Scientist: The target is the ribonuclease P protein component from Deferribacter: MKFTFKKYERIRKKKEFEHVFSSGRWLNSKYVDICYAFGQSRKAGFIVSKKISKKAVIRNKVKRKLREIYRLNKHSLPDNLQLIIVAKKGVDKLKYSDLENEIKTLFNYISDKID

The starting binder is this nanobody, with both chains numbered sequentially: QVQLVESGGGLVQSGDSLRLSCTASGRSVRFYDMGWYRQAPGKRRELVADISSNGNILYADSVKGRFTISRDNTKDTVYLQMNSLKPEDTAVYYCNASNHSALKNYWGKGTQVTVSS

Co-folded model of the target and the binder:
Amino acid sequence: MKFTFKKYERIRKKKEFEHVFSSGRWLNSKYVDICYAFGQSRKAGFIVSKKISKKAVIRNKVKRKLREIYRLNKHSLPDNLQLIIVAKKGVDKLKYSDLENEIKTLFNYISDKID
Amino acid sequence: QVQLVESGGGLVQSGDSLRLSCTASGRSVRFYDMGWYRQAPGKRRELVADISSNGNILYADSVKGRFTISRDNTKDTVYLQMNSLKPEDTAVYYCNASNHSALKNYWGKGTQVTVSS
């Protein structure tokens, strides 16, 4: 079981994000929202807007935390799930463990549908 | 709190059509997403079709163009019209009602669909 996050697993292009948004379902939570859709392969994308922080260093740190949480927990999700995690206000001040617990709760809800 | 009862399953031949119904009771599901999932022996349950509370519809790629989901909120009922059935469609079909705010899934007991070749 690999916990890598390779280029082909990343949602990067505007059109790919738009496809998930238009065909997916939203889960709203305190520090993140998740949009998920079922497709051909496992893919993930992460959005941290300037509303979170004007400082790119902080936004990149948040994005790195989200990618790490996904990378370590992705196997709890179906292997054909495509999802986008959108950061919300306050996430930059949140402990990693609290952010991870919030995301895992959302992953468990999604996984219940497939298991 | 929410009970879901599927009906309409059965044994059919390849190429046949079948219509599934799922009726909710205990609580109105007007604001829930409703869907059909299926599970063949030894496999994970997979999405077939989902219709949101506002009418937005999703299909698994394997059923697009063959299956149609619809809902009637006045009857708290969701339907799955299954056309051009294949042996690969053989599974137990489960009705799902989802409350995304409460993070709750409700499931029916399932109805068997068997497609012979």

All structures and changes in binding here are computed predictions, with nothing measured at the bench.

The first round pairs L58P in the binder's CDR2 loop with L103R in CDR3. What happens?

Colleague: Computed binding goes down sharply. In the starting design, Leu58 rests against target Ser23 and Arg25, and Leu103 against target Leu106 and Tyr109. The variant cannot be placed reliably, and the two mutations' effects cannot be separated. The starting design remains our reference, the best so far.

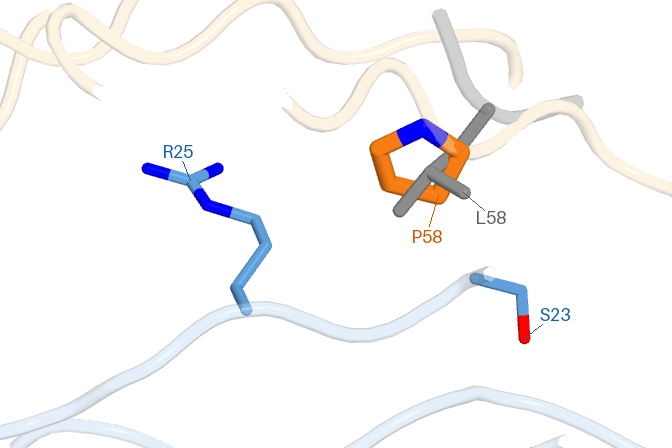
L58P beside target Ser23 and Arg25, with the old side chain gray, the new one orange and target residues blue. Throughout, dashed lines are the polar contacts of just the one model drawn; the discussion ignores those that don't recur across predictions.

Scientist: What about H100Q, in CDR3?

Colleague: It ranks far lower. His100 lies against target Leu27 and Tyr109 and hydrogen-bonds to that tyrosine. With glutamine, the binding arrangement is uncertain. Glutamine can form hydrogen bonds too, so its reach or flexibility may be the problem.

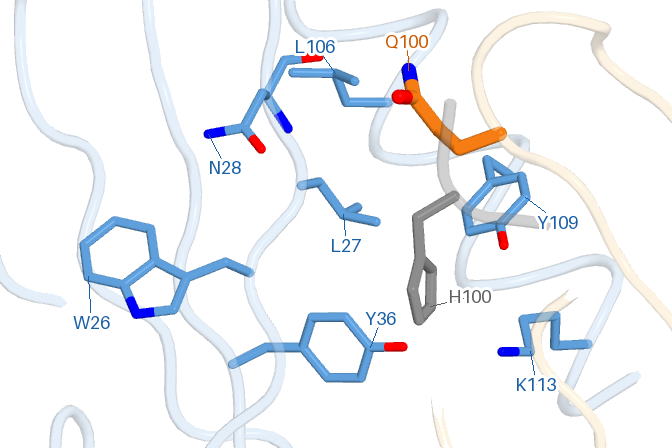
H100Q with target residues including Leu27, Tyr36 and Tyr109.

Scientist: And D50Q, in CDR2?

Colleague: The modelled interaction gets much weaker. Asp50 forms a salt bridge with target Arg25, which neutral glutamine cannot do. There is no dependable structure to inspect, but losing that charge pair is a likely cause.

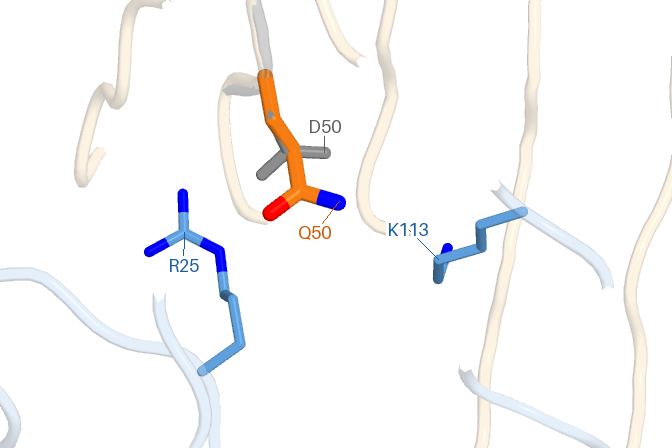
D50Q laid onto the earlier design's pose, with target Arg25 and Lys113.

Scientist: How does N56K fare, in the same loop?

Colleague: Computed binding goes down. Asn56 hydrogen-bonds to target Arg25 through both backbone and side chain. Lysine keeps the backbone bond, but its side chain bonds to the target backbone at Phe21, Ser22 and Gly24. Binder Leu58 also loses its packing with Arg25, and binder Trp107 its bond to target Asp112. A positive charge may sit poorly beside the arginine.

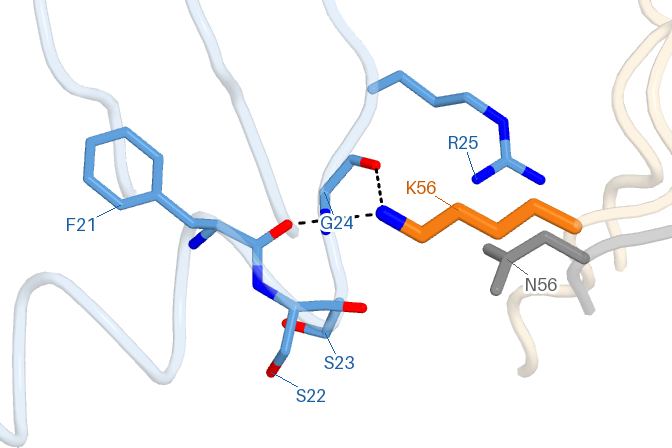
N56K with the target stretch from Phe21 to Arg25.

Scientist: What does K104F do in CDR3?

Colleague: It ranks lower than the reference. Lysine and phenylalanine both only graze target Tyr109, so the contacts don't explain the drop.

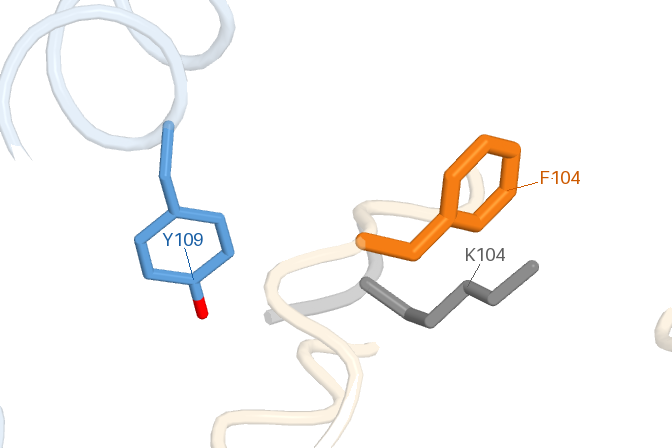
K104F near target Tyr109.

Scientist: And N99K, also in CDR3?

Colleague: The modelled interaction gets weaker. Either residue hardly reaches target Tyr109, but binder Arg45, in the framework, loses its packing and backbone hydrogen bond with target Ile114. The longer, positive side chain may alter how the nanobody sits.

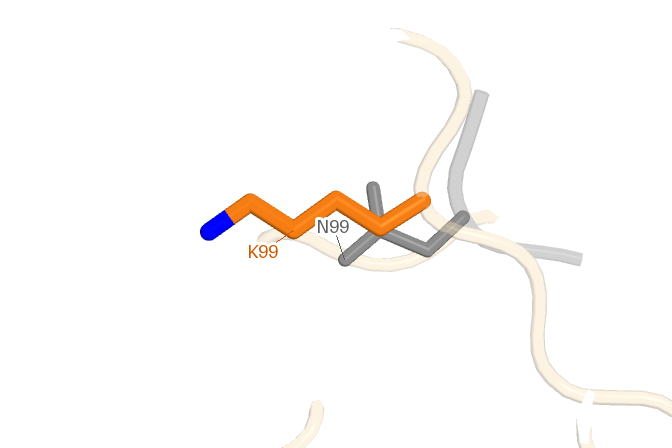
N99K, with no target residue close enough to be drawn.

Scientist: Next comes L103V, a shorter hydrophobic side chain.

Colleague: That ranks lower. Valine still meets target Leu106 and Tyr109, and binder Ser98 gains a hydrogen bond to the tyrosine. Valine may simply fill this hydrophobic patch less well than leucine.

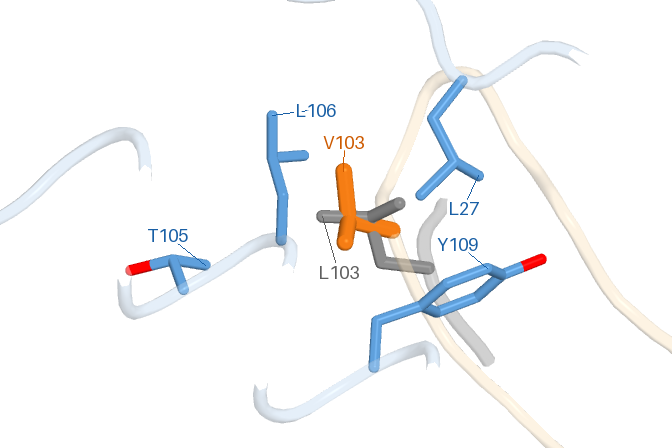
L103V with target Leu27, Thr105, Leu106 and Tyr109.

Scientist: Back in CDR2, what happens with N56L?

Colleague: Computed binding goes down steeply. Leucine is close to asparagine in size but cannot make its side-chain hydrogen bond to target Arg25. That suggests polarity matters here, although the variant's placement is too uncertain to show new contacts.

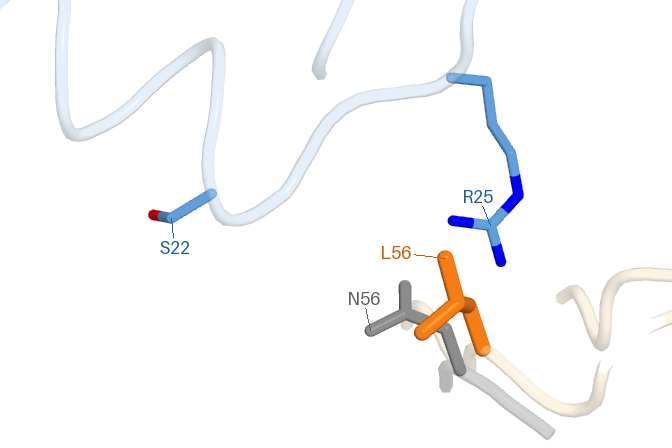
N56L beside target Ser22 and Arg25.

Scientist: What about L103I, which keeps the size and moves the branch?

Colleague: The modelled interaction weakens. Isoleucine retains target Leu106 and Tyr109 and adds target Leu27, but binder His100 loses its packing and hydrogen bond with Tyr109. Taken with valine, this suggests that branching next to the backbone fits poorly here.

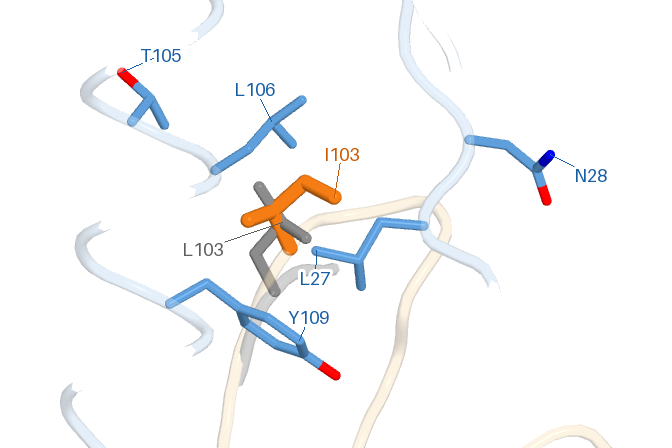
L103I with target residues including Leu27, Leu106 and Tyr109.

Scientist: This round combines I51V and N56T in CDR2. How does it compare?

Colleague: It ranks about the same, so neither is kept. Binder position 51 only brushes target Arg25 either way. Thr56 preserves the backbone bond to Arg25 without the side-chain bond, while binder Arg44 and Leu47 lose their packing with target Ile114 and Phe38, respectively. Asparagine's side-chain bond therefore seems dispensable, at least in this pair, where the replacement is small and polar.

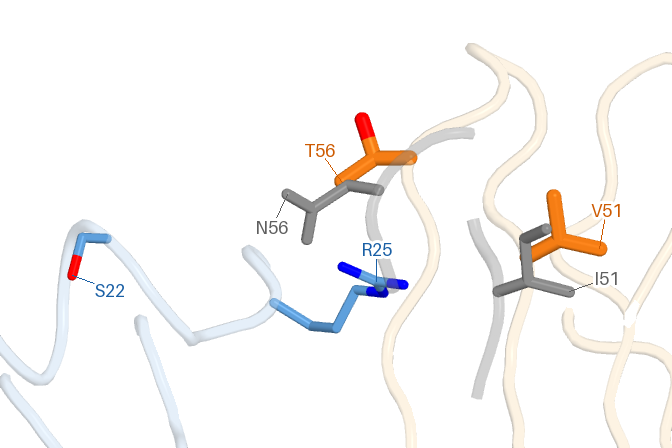
N56T and I51V with target Ser22 and Arg25.

Scientist: What does H100N do in CDR3?

Colleague: Computed binding goes up, and this variant becomes the reference. Asparagine keeps the contact with target Leu27 and the hydrogen bond to target Tyr109, while giving up histidine's packing on that ring. Binder Arg44 also loses its packing with target Ile114, and binder Asn96 its bond to target Lys113. Those losses don't explain a gain, but the contrast with glutamine suggests that a shorter amide places its polar group better.

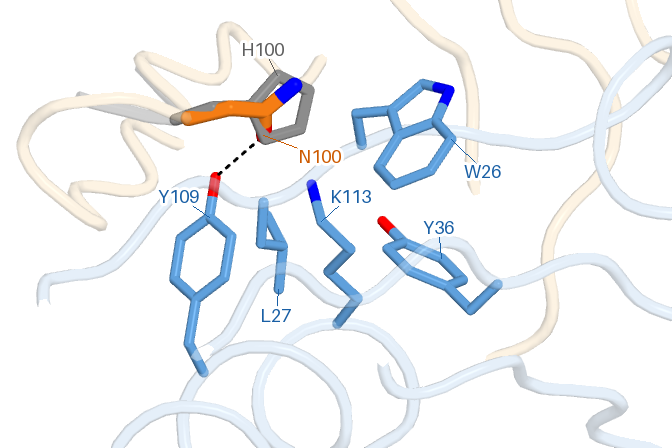
H100N with target residues including Leu27, Tyr109 and Lys113.

Scientist: With Asn100 carried forward, how about L103F?

Colleague: Computed binding is essentially unchanged, so leucine stays. Phenylalanine covers target Leu106 and Tyr109 and extends to target Ser29, and binder Arg44 regains target Ile114. There seems to be room for a ring, with no clear benefit.

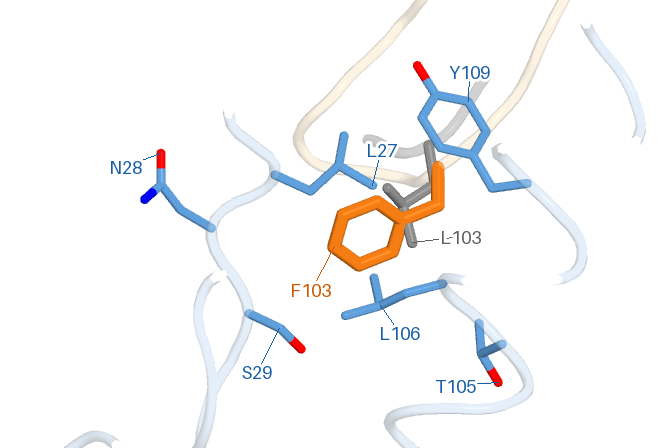
L103F with target residues including Ser29, Leu106 and Tyr109.

Scientist: And N56L together with L103F?

Colleague: The pair ranks lower. Phe103 again meets target Ser29, Leu106 and Tyr109, while Leu56 holds target Arg25 only through its backbone bond. Since L103F alone makes little difference to this reference, N56L is the likely cause, in line with its earlier round.

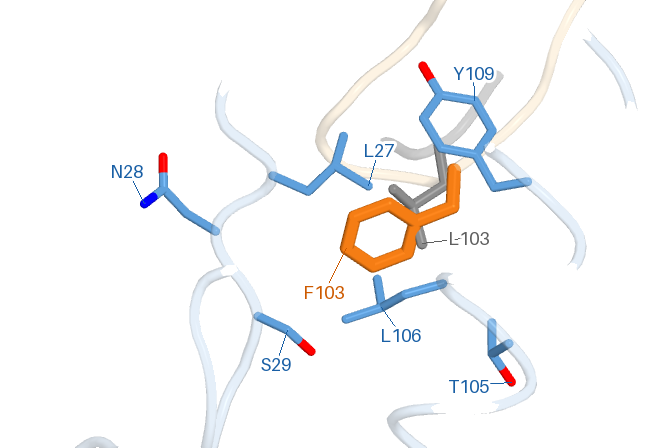
L103F in this pair, with target residues including Ser29, Leu106 and Tyr109.

Scientist: What about V29I, in CDR1?

Colleague: The modelled interaction holds steady, and the reference stays as it is. Neither side chain makes a lasting contact with the target. Binder Arg44 picks up target Ile114 again, to no evident advantage.

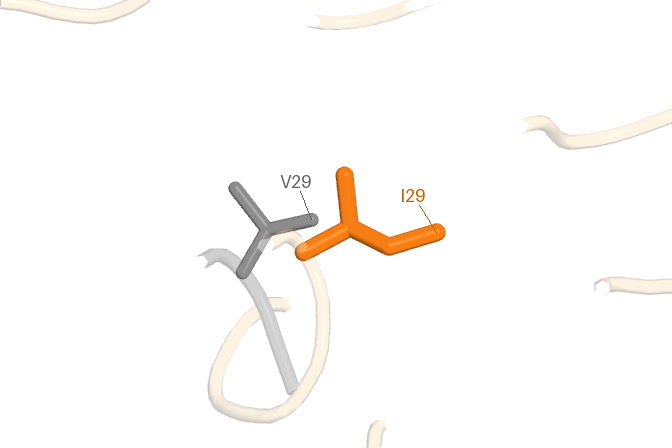
V29I, with no target residue near enough to be drawn.

Scientist: Next are I57L in CDR2 and N99D in CDR3, together.

Colleague: The modelled interaction gets stronger, and both join H100N in the reference. Binder position 57 has only a glancing contact with target Arg25 before and after. Asp99 now hydrogen-bonds through its backbone to target Tyr109, which Asn99 scarcely touches. Given lysine's result there, negative charge may suit position 99, but neither mutation is tested alone, so the credit belongs to the pair.

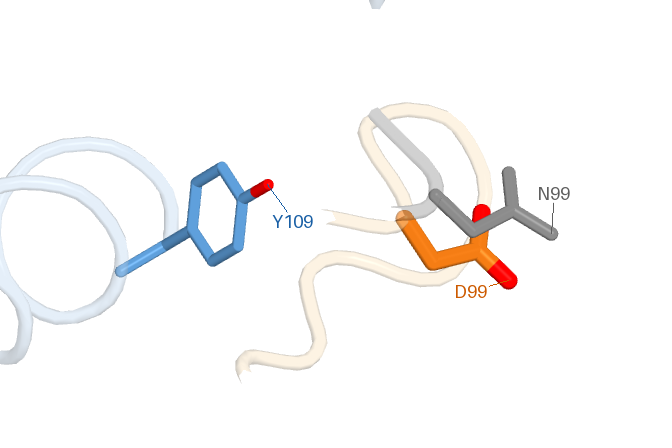
N99D beside target Tyr109.

Scientist: How does L58M fare in CDR2?

Colleague: It ranks higher and is carried forward. In the reference going into this round, Leu58 only skims target Ser23 and Arg25, whereas methionine settles against target Gly24, Arg25 and Ala37. Binder Asp61 gains a hydrogen bond to target Gln40, though binder Asp99 loses its bond to target Tyr109. A flexible, unbranched chain probably follows this surface more closely.

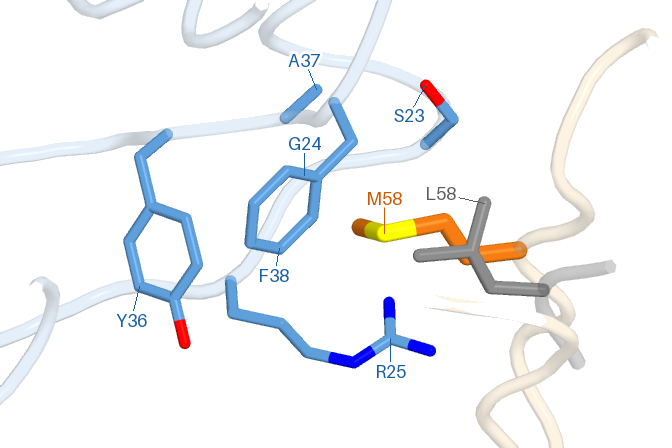
L58M with target residues including Gly24, Arg25 and Ala37.

Scientist: What happens with S98K, in CDR3?

Colleague: Computed binding goes down a long way. Ser98 hydrogen-bonds to target Lys113, while lysine makes only faint contact with target Tyr36, Tyr109 and Ile110. Binder Asn105 also loses its bond to Lys113, and binder Asn56 its bond to the backbone of target Ser22. Binder Asp99 regains its bond to Tyr109 and binder Trp107 meets target Asp112, but that does not compensate. A long, positive side chain probably crowds or repels the target's lysine.

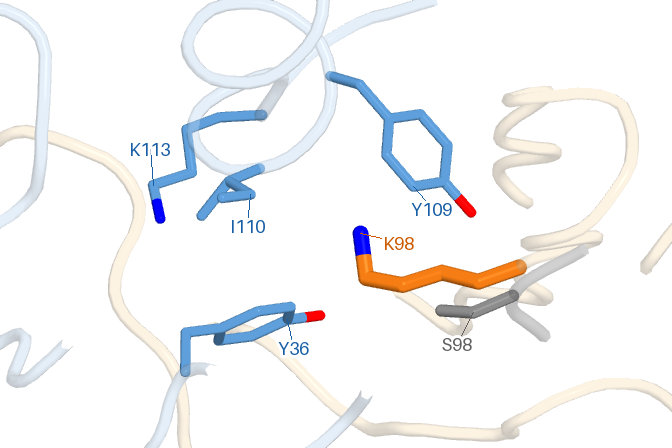
S98K with target Tyr36, Tyr109, Ile110 and Lys113.

Scientist: And I51D, in CDR2?

Colleague: It ranks about level with the reference and is not kept. Aspartate, like isoleucine, hardly engages target Arg25, so the charge seems poorly placed to pair with it. Binder Arg44 gains a salt bridge with target Asp115, without a clear effect.

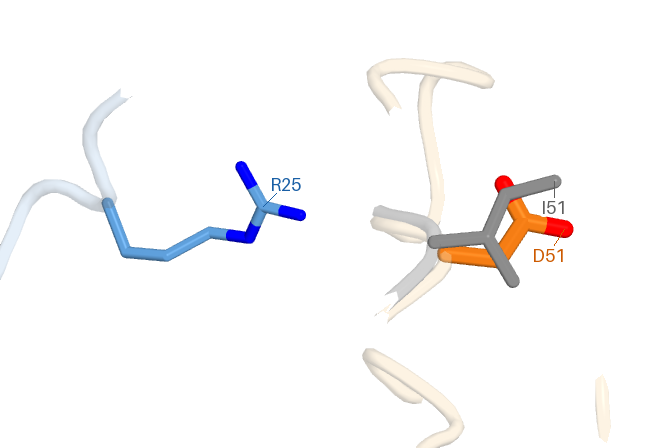
I51D near target Arg25.

Scientist: What does L103R do by itself?

Colleague: The modelled interaction gets weaker. Arginine still lies along target Leu106 and Tyr109 and adds a hydrogen bond to the backbone of target Asn28. Bringing a charge to this hydrophobic patch may cost more than the bond returns.

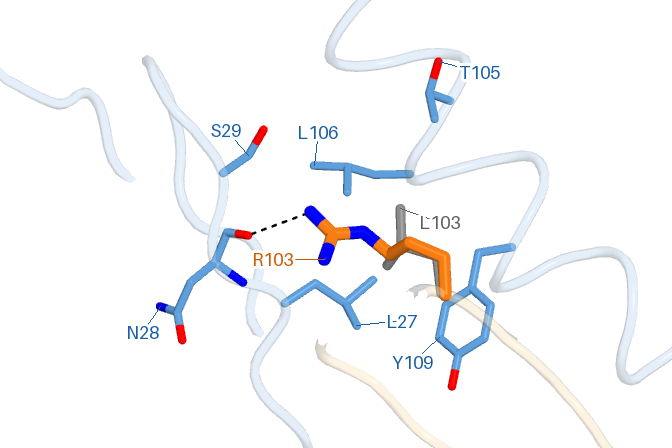
L103R with target residues including Asn28, Leu106 and Tyr109.

Scientist: Which design comes out best overall?

Colleague: The one carrying I57L, L58M, N99D and H100N. It ranks far higher than the start, and its interface is predicted with confidence: QVQLVESGGGLVQSGDSLRLSCTASGRSVRFYDMGWYRQAPGKRRELVADISSNGNLMYADSVKGRFTISRDNTKDTVYLQMNSLKPEDTAVYYCNASDNSALKNYWGKGTQVTVSS

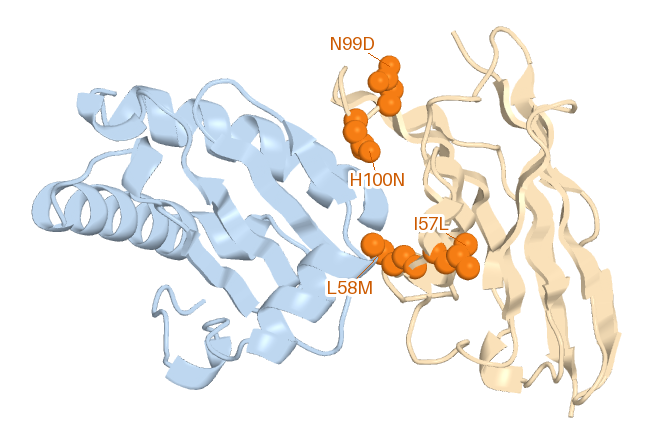
The final complex, with the target pale blue, the binder pale orange and side chains that differ from the start as orange spheres.

Scientist: So what does this target want from a binder?

Colleague: The predictions favor acidic and small polar partners around target Arg25: salt bridges from binder Asp33 and Asp50, hydrogen bonds from Asn56, and a flexible, hydrophobic Met58 alongside. Around target Lys113 they favor compact, neutral hydrogen-bonding residues, binder Ser98 and Asn105. The target patch of Leu27, Leu106 and Tyr109 is best served by a short amide at binder position 100 and leucine or phenylalanine at 103. Binder Leu57 and Asp99 are favored as a pair.

The framework takes part too, though no round mutates it. Its Tyr37, Arg44, Arg45 and Trp107 meet the target's C-terminal end, while Leu47 meets target Phe38 and Asp61 bonds to target Gln40.

On the binder, the predictions argue against removing the charge at 50, placing lysine at 56, 98 or 99, or using leucine at 56, glutamine at 100 or phenylalanine at 104. At 103 they disfavor arginine and side chains that branch next to the backbone. Extra contacts alone do not reliably raise computed binding, and the fit of each side chain's shape and charge appears to matter more.